Computational notes on a nanobody against Methanolobus acylphosphatase

The target is acylphosphatase from Methanolobus, possibly one domain of a longer protein: MQDVNTNAEAHASATILVSGRVQGVYFRKFTVDNATELGLTGFAKNLPDGRVEVVAEGKRADIEKLLGLLGEGPSHAAVKDLDVNWSSYSGKFTDFRIHR
The starting design is a nanobody, numbered, like the target, sequentially along the chain as shown: EVQLVESGGGLVEAGGSLRLSCVASGLSVKNWNMAWFRQVPGQEREFVSHIRAEDGSTYYADSVKGRFTISRDNAKNAMYLQMNELKPDDTAVYYCAATRGRSGDLRDPSAYIFWGQGTQVTVSS

Modelled complex:
Amino acid sequence: MQDVNTNAEAHASATILVSGRVQGVYFRKFTVDNATELGLTGFAKNLPDGRVEVVAEGKRADIEKLLGLLGEGPSHAAVKDLDVNWSSYSGKFTDFRIHR
Amino acid sequence: EVQLVESGGGLVEAGGSLRLSCVASGLSVKNWNMAWFRQVPGQEREFVSHIRAEDGSTYYADSVKGRFTISRDNAKNAMYLQMNELKPDDTAVYYCAATRGRSGDLRDPSAYIFWGQGTQVTVSS
Repeated sequence: MQDVNTNAEAHASATILVSGRVQGVYFRKFTVDNATELGLTGFAKNLPDGRVEVVAEGKRADIEKLLGLLGEGPSHAAVKDLDVNWSSYSGKFTDFRIHR
Repeated sequence: EVQLVESGGGLVEAGGSLRLSCVASGLSVKNWNMAWFRQVPGQEREFVSHIRAEDGSTYYADSVKGRFTISRDNAKNAMYLQMNELKPDDTAVYYCAATRGRSGDLRDPSAYIFWGQGTQVTVSS
């Protein structure tokens, strides 16, 4: 639970499944631009079922800022759901990019 | 950065009323499912009420139904809890919380992504 046990400066990983009208509306570019600005690493990937998968790693507080931005989405998107799964920081990503 | 800030708590006599406010920044309350939870020290957070983003529909725990009213003001980016006919058993720290979509049970604290710091409500007999 985020507010009970969060350490804002601790490094973490989140896998985020975004549902709604989120493909073909620049959602992945929106995600990469914001995540890069926040200093996060990981990727954004369109899934065959119409969702966008976002994996983000970095400081917990910065991932939370990204979650707020993803929930709002870019102007042409209509986000319906964010399914957030937290896990341990892996350190395996060096930047934030669109995953094809 | 998402912040949820509660206010309006305090000490009130049984039978009295209080109105709690939750002001959001970094998100638009109209887009997020919003809820009130409460917690007594040593106990788990208890669901109080939620309001759904999609259609504005409201839901209440049985213990507060008929006495509490959740609402939101999208222009002020705020959610409110009007608490009437307060009882000593309503004494707790009240938290606002926000999440997206239907993943999980909205009465379960684990469904919520963002949480406020809480505001104390104390009801004296």
Every structure and every outcome below was computed, the effects on binding being predicted from model-built interfaces, and nothing was measured.

The first round made the change S28Q, in CDR1. For this variant, the predicted strength of binding persisted, so Ser28 stayed in the working design. Ser28 made two hydrogen bonds to the target's Glu72, on a helix, one through its backbone and one through its side chain. Gln28 kept both and also lay against Glu72, while the binder's Arg100 gained a bond to the backbone of the target's Gly71. Glutamine is polar and uncharged like serine, which may be why the swap was tolerated.

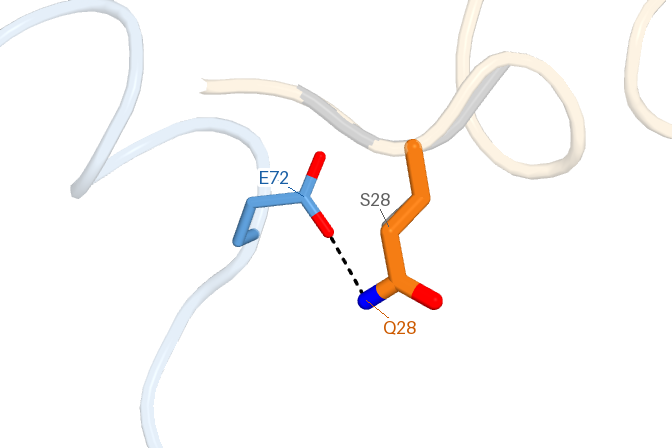
S28Q, with the old side chain in gray, the new one in orange and the target's Glu72 in blue. In every panel, a dashed line is a polar contact in that particular model; the text follows the consensus of the predictions, so the two can differ.

The next round tried R102D, in CDR3. The change likely made the binder, relative to the working design, a tighter one, and it was carried forward. Arg102 had only grazed the target's Asp81, on a strand. Asp102 formed a backbone hydrogen bond to Asp81, although its own negative charge sat close to that residue's. Nearby, the binder's Ser103 gained a backbone bond to Asp81, and Arg100 gained a backbone-to-backbone bond with the target's Leu82 and a side-chain bond to the backbone of Gly71. The gain probably came from these added bonds, since the pairing of like charges should not help.

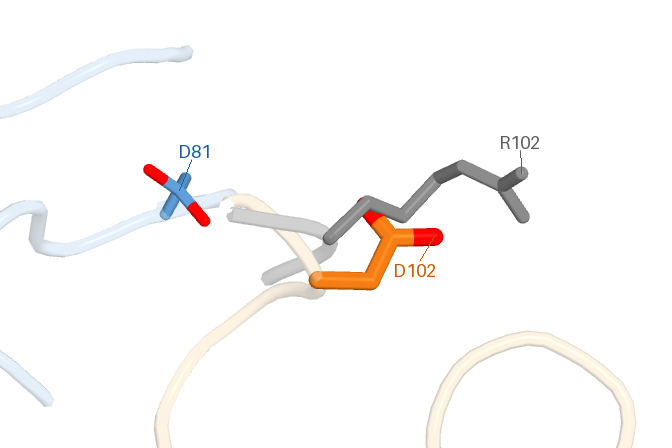
R102D beside the target's Asp81.

At the same position, the following round made the change D102G. After it, the binder was predicted to bind more loosely, and Asp102 was kept. Gly102 merely brushed the target's Asp81, without the backbone bond. Also gone were Arg100's backbone bond with the target's Leu82, Ser103's backbone bond to Asp81 and Ser103's contact with the target's Asp83. Glycine is the most flexible residue, so it may have held this stretch of CDR3 less firmly against the strand.

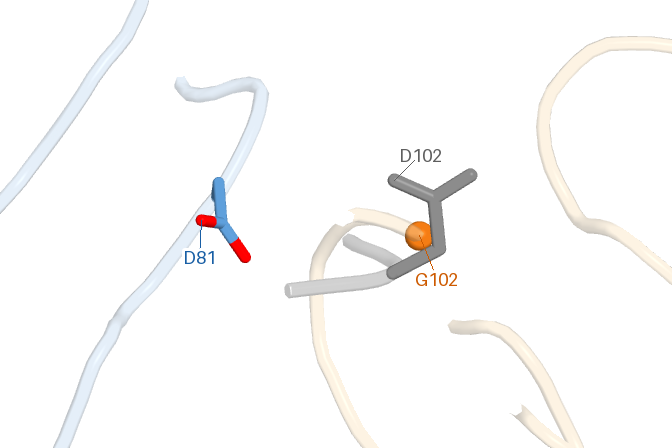
D102G beside the target's Asp81.

The work then moved to CDR1 with N31K. In the computational screen, this change was predicted to strengthen binding, and Lys31 joined the working design. Asn31 had made a hydrogen bond to the side chain of the target's Glu72. Lys31 formed a salt bridge with Glu72 and a hydrogen bond to its backbone, and the binder's Ile113 picked up a contact with the target's Leu67. The likely reason is charge: a positive lysine suits a negative glutamate better than a neutral asparagine does.

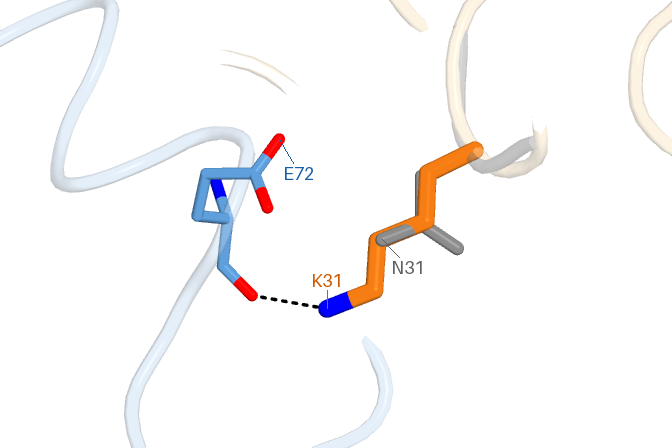
N31K beside the target's Glu72.

Three changes came together in the next round: A53S in CDR2, and L106P and I113F in CDR3. The combined substitution was predicted to enhance affinity for the target, and all three were carried forward. Neither residue 53 nor residue 106 had a steady contact with the target before or after. Ile113 had packed against the target's Leu67, Leu82 and Val84; Phe113 kept Leu82 and Val84 but let go of Leu67. The larger aromatic ring may fill the space over the strand better, but the contacts do not settle it, and the gain cannot be assigned to any one of the three.

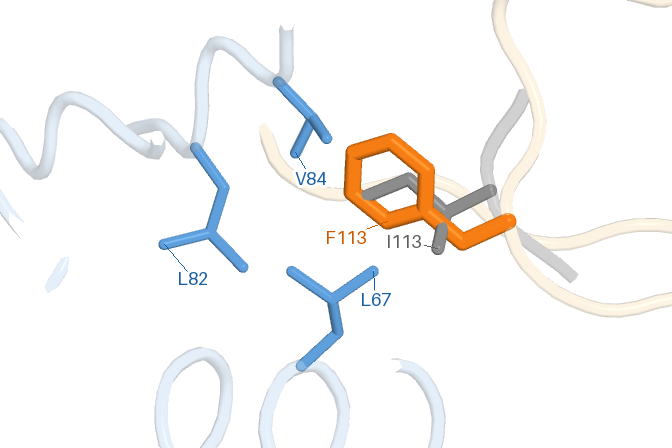
I113F, with the target's Leu67, Leu82 and Val84.

The following round made the change R100K, in CDR3. The mutant should bind the target just as the working design does, by prediction, and Arg100 was retained. Arg100 bonded through its side chain to the backbones of the target's Gly71 and Val79, packed against Gly71, Val79 and Leu82, and shared a backbone-to-backbone bond with Leu82. Lys100 lost the bond to Val79 but kept the others, and it added a contact with Asp81. Both side chains are long and positively charged, which probably accounts for the small difference.

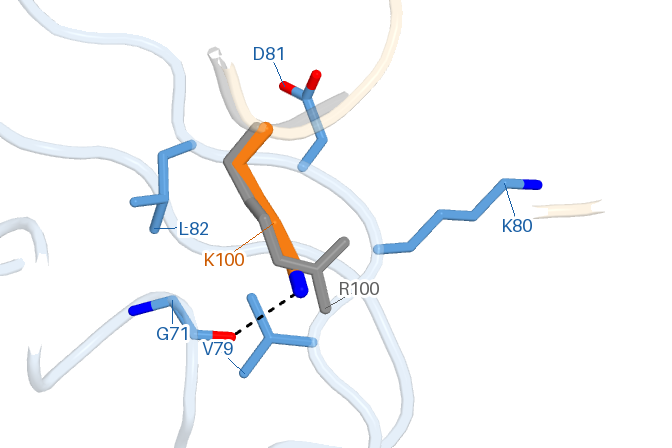
R100K, with the target's Gly71, Val79, Lys80, Asp81 and Leu82.

Another joint round paired L27I and S28D in CDR1 with R100G in CDR3. For this triple variant, the predicted strength of binding shrank greatly, and none of the changes was kept. In the working design, Leu27 lightly touched the target's Glu72, Ser28 bonded to it twice, and Arg100 held Gly71, Val79 and Leu82. The model gave no reliable placement for the variant, so its new contacts cannot be read. Asp28 would bring a negative charge towards the negative Glu72, a plausible cost, but the round does not separate the three changes.

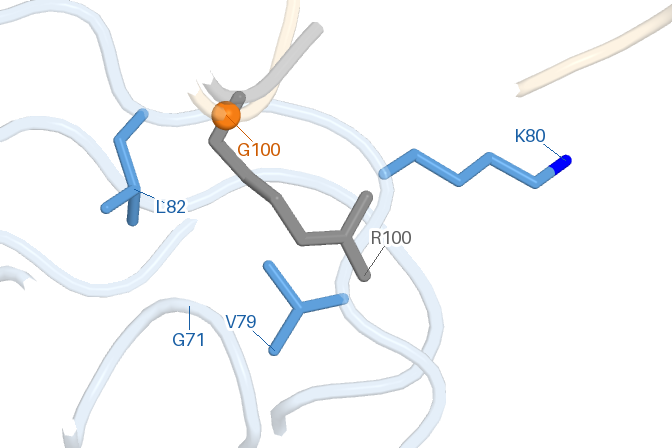
R100G laid onto the earlier design's pose, with the target's Gly71, Val79, Lys80 and Leu82.

L27H was then tried alone, in CDR1. It likely made the binder, relative to the working design, a much looser one, and Leu27 stayed. Leu27 had no more than a light touch on the target's Glu72, and no trustworthy pose was found for the histidine variant. So small a contact does not explain so large a predicted loss. One possibility is that this position wants a greasy side chain, which histidine is not.

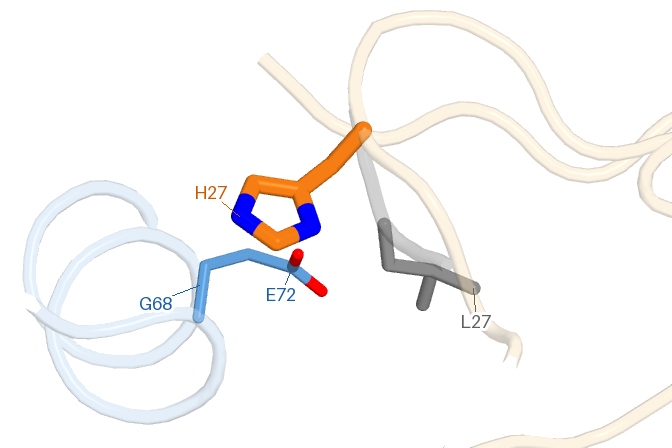
L27H laid onto the earlier design's pose, with the target's Gly68 and Glu72.

The next round combined S28T in CDR1 with R100S and F114I in CDR3. After these changes, the binder was predicted to bind far more loosely, and all three were dropped. Thr28 kept both hydrogen bonds to the target's Glu72. Ser100 kept its backbone bond with the target's Leu82 and some packing there, but lost the side-chain bonds to Gly71 and Val79. Phe114 had packed against the target's Glu64, Leu67 and Gly68; Ile114 reached only Gly68, which the binder's Val2 now touched as well. The shorter serine and the smaller isoleucine probably cover less of the target, though their shares of the loss are unknown.

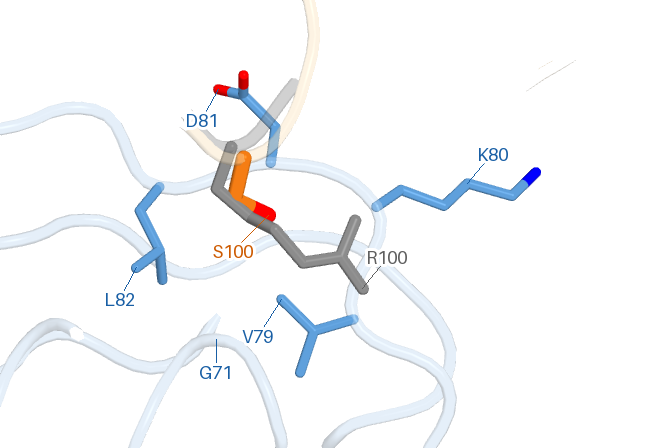
R100S, with the target's Gly71, Val79, Lys80, Asp81 and Leu82.

K31G in CDR1 was next joined by G101A and F113Y in CDR3. In the computational screen, the trio was predicted to weaken binding severely, and the working design stood. Gly31 had no steady contact in place of Lys31's salt bridge and hydrogen bond to the target's Glu72. Ala101, like Gly101, made only slight contact. Tyr113 bonded to the backbone of the target's Leu82 and still packed against Val84. The whole binder shifted in the model, and Ser103 lost its bonds to the target's Asp81 and its contact with Asp83. Losing the lysine's charge is a likely part of the cost, but the changes cannot be told apart.

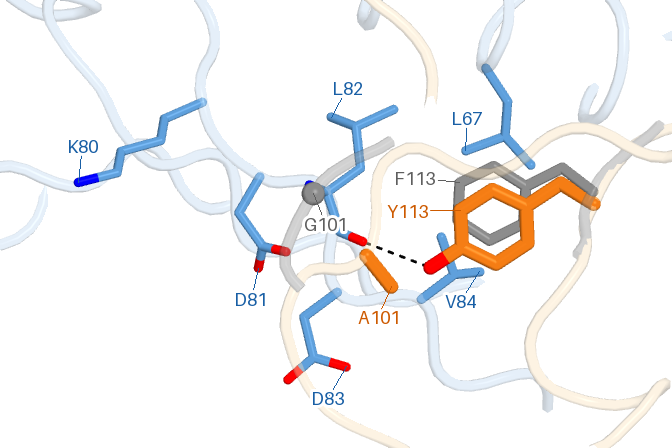
F113Y and G101A, with the target's Leu67, Lys80, Asp81, Leu82, Asp83 and Val84.

The next round returned to CDR3 with R100I. The substitution was predicted to reduce affinity for the target, and Arg100 stayed. Ile100 still packed against the target's Gly71, Val79 and Leu82, but the hydrogen bonds to Gly71 and Val79 and the backbone bond with Leu82 were gone, as was Ser103's contact with the target's Asp83. An isoleucine side chain cannot hydrogen bond, which probably explains much of the loss.

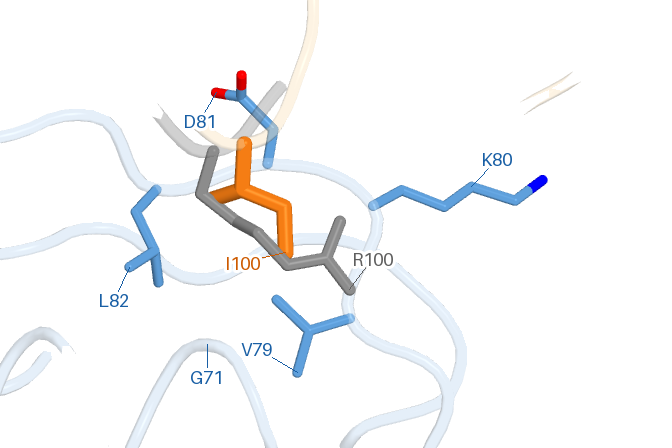
R100I, with the target's Gly71, Val79, Lys80, Asp81 and Leu82.

In CDR1, S28G followed. The mutant should bind the target far less avidly than the working design, by prediction, and Ser28 was kept. Ser28 had supplied a backbone and a side-chain hydrogen bond to the target's Glu72. No dependable pose emerged for Gly28, so its contacts are unknown. Glycine has no side chain with which to replace the second bond, which may be part of the reason.

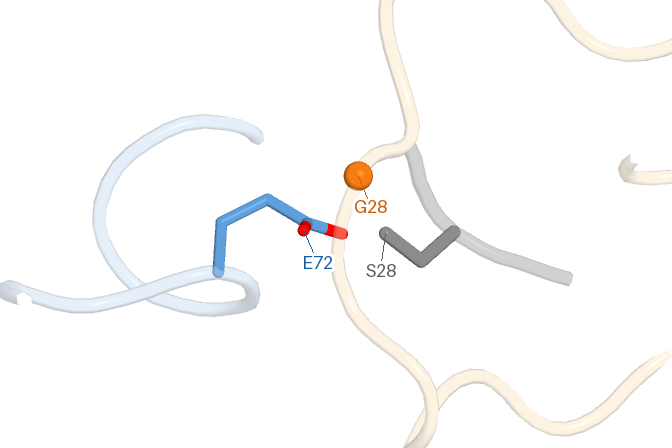
S28G laid onto the earlier design's pose, with the target's Glu72.

The next change was L27K, also in CDR1. For this variant, the predicted strength of binding shrank greatly, and Leu27 remained. The leucine had only skimmed the target's Glu72, and the lysine variant had no pose worth trusting. A positive charge near Glu72 might look attractive, yet it brought no predicted benefit here; a charged side chain may simply not suit the surroundings of residue 27.

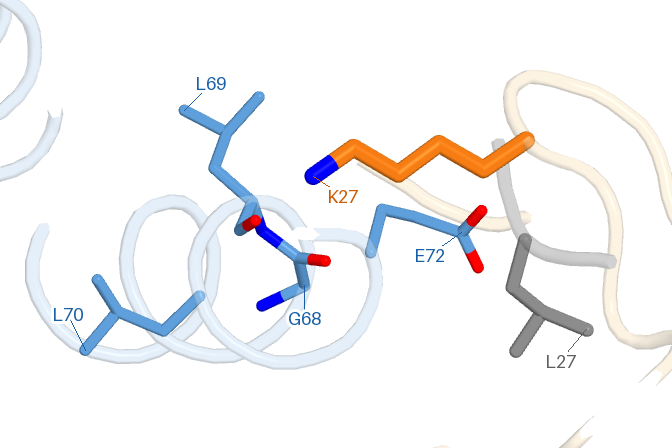
L27K laid onto the earlier design's pose, with the target's Gly68, Leu69, Leu70 and Glu72.

Next came K31Y in CDR1 together with S103K and F113L in CDR3. The set likely made the binder, relative to the working design, a much looser one, and it was set aside. Lys31 had held the target's Glu72, Ser103 had bonded to Asp81 through both backbone and side chain and touched Asp83, and Phe113 had packed against Leu82 and Val84. The model could not place the variant with confidence. Tyr31 gives up the positive charge facing Glu72, which may have hurt, but the round cannot say how much each change mattered.

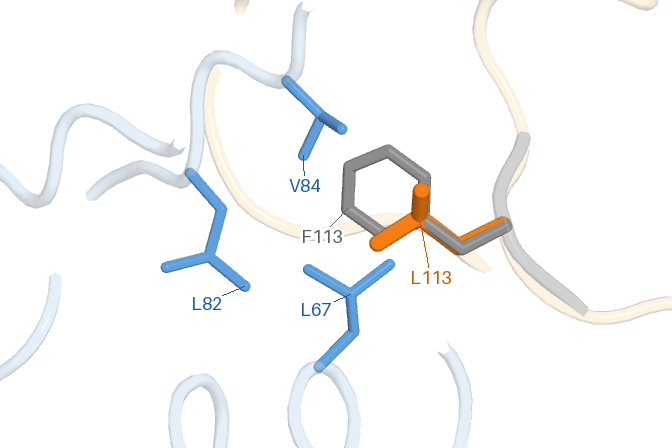
F113L laid onto the earlier design's pose, with the target's Leu67, Leu82 and Val84.

G101P was then tried, in CDR3. After this change, the binder was predicted to bind far more loosely, and Gly101 was retained. Gly101 had only slight contact with the target's Lys80 and Asp81, and the proline variant yielded no reliable pose, so direct contacts do not account for the result. Proline's rigid ring restricts the backbone, and that may have disturbed the loop between Arg100 and Asp102.

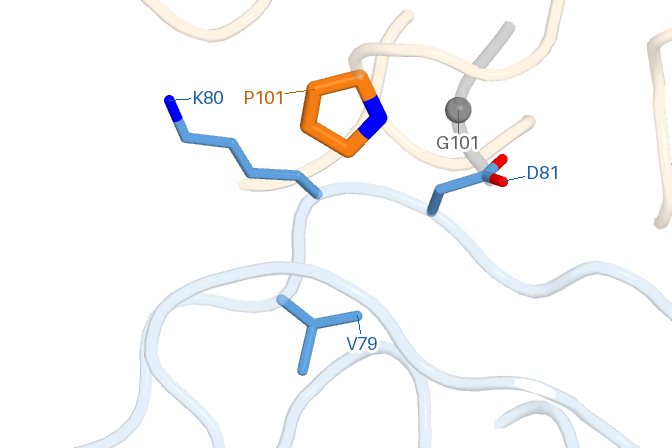
G101P, with the target's Val79, Lys80 and Asp81.

One more change at residue 27 of CDR1 was L27Q. In the computational screen, it was predicted to weaken binding severely, and Leu27 stayed in place. As before, the leucine's faint contact with the target's Glu72 cannot explain the size of the drop, and the model settled on no clear pose for Gln27. Glutamine is uncharged but polar, so polarity, rather than charge alone, may be what this position resists.

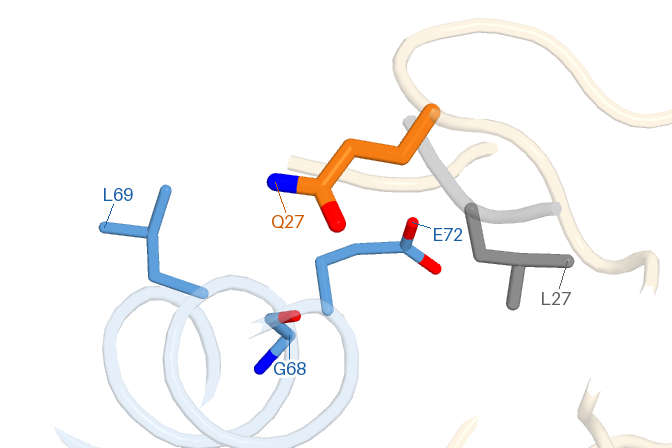
L27Q laid onto the earlier design's pose, with the target's Gly68, Leu69 and Glu72.

The next round made the change R100F, in CDR3. The substitution was predicted to reduce affinity for the target, and Arg100 was kept. Phe100 packed more widely, against the target's Gly71, Val79, Lys80, Asp81 and Leu82, but it lost all of Arg100's hydrogen bonds. The binder's Ser103 also lost its side-chain bond to Asp81, and Phe114 its contact with Leu67. The extra aromatic surface probably did not repay the lost polar contacts.

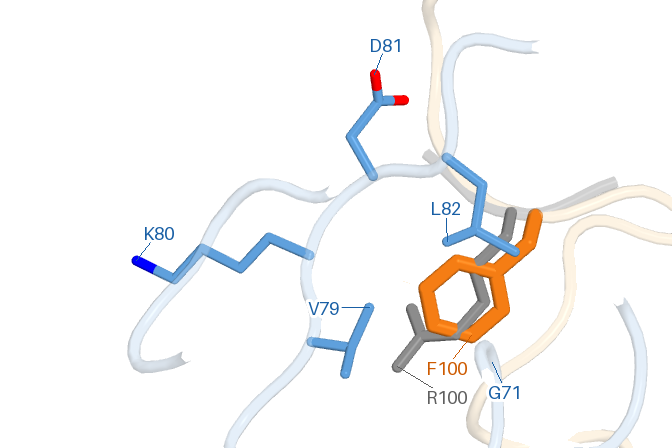
R100F, with the target's Gly71, Val79, Lys80, Asp81 and Leu82.

The round after that tried G101H, in CDR3. The mutant should bind the target just as the working design does, by prediction, and Gly101 was left unchanged. Where glycine had barely met the target, His101 bonded to Asp81 and to the backbone of Leu82, and packed against Leu82 and Asp83. The binder's Lys31 also packed against Glu72, while Ser103 lost its contact with Asp83. The new contacts brought no clear predicted gain, and the contacts alone do not show why.

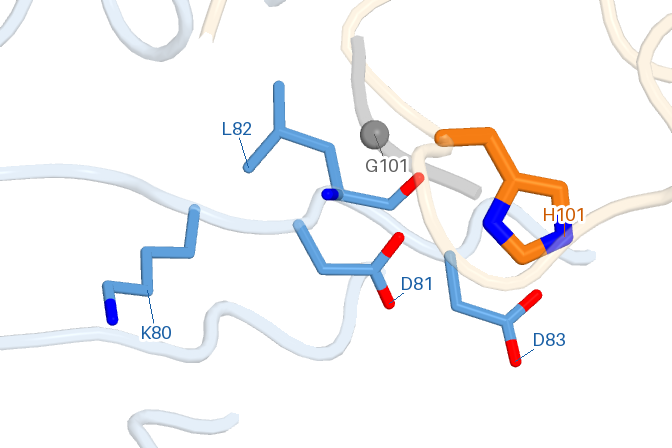
G101H, with the target's Lys80, Asp81, Leu82 and Asp83.

That was the last round. The best design overall was the one carrying N31K, A53S, R102D, L106P and I113F, predicted to bind far better than the start: EVQLVESGGGLVEAGGSLRLSCVASGLSVKKWNMAWFRQVPGQEREFVSHIRSEDGSTYYADSVKGRFTISRDNAKNAMYLQMNELKPDDTAVYYCAATRGDSGDPRDPSAYFFWGQGTQVTVSS

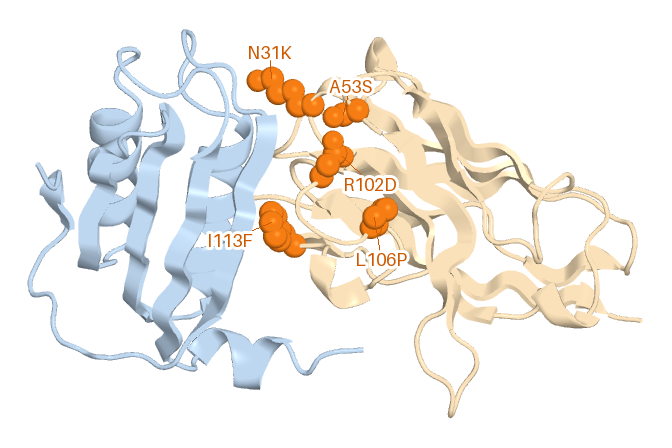
The whole final complex, with the target in pale blue, the binder in pale orange and the side chains that differ from the start as orange spheres.

What the predictions favor against this target is a binder that grips two neighboring places, the helix around Glu72 and the strand from Asp81 to Val84. At the helix, residue 31 is best as a positively charged lysine facing Glu72. Residue 28 should be a small or medium polar residue that can hydrogen bond to Glu72; serine and glutamine did equally well, while glycine did far worse. Residue 27 should stay leucine, since histidine, lysine and glutamine were all predicted to be costly, for reasons its contacts do not reveal.

At the strand, residue 100 wants a long, positively charged side chain: arginine and lysine were level, while isoleucine and phenylalanine packed well but fell behind. Residue 102 favors aspartate over arginine or glycine, apparently for the backbone bonds that came with it rather than for its charge. Residue 101 accepts glycine or histidine but not proline. Phenylalanine at 113 and 114 packs against the strand and the helix respectively, and keeping both is reasonable, but their replacements were tried only alongside other changes, so that advice is less certain. The same doubt covers Ser53 and Pro106, which arrived with Phe113 and do not steadily touch the target.

The main things to avoid are giving up the hydrogen bonds of residues 28 and 100 in exchange for greasy contact or for nothing, and putting polar side chains at residue 27.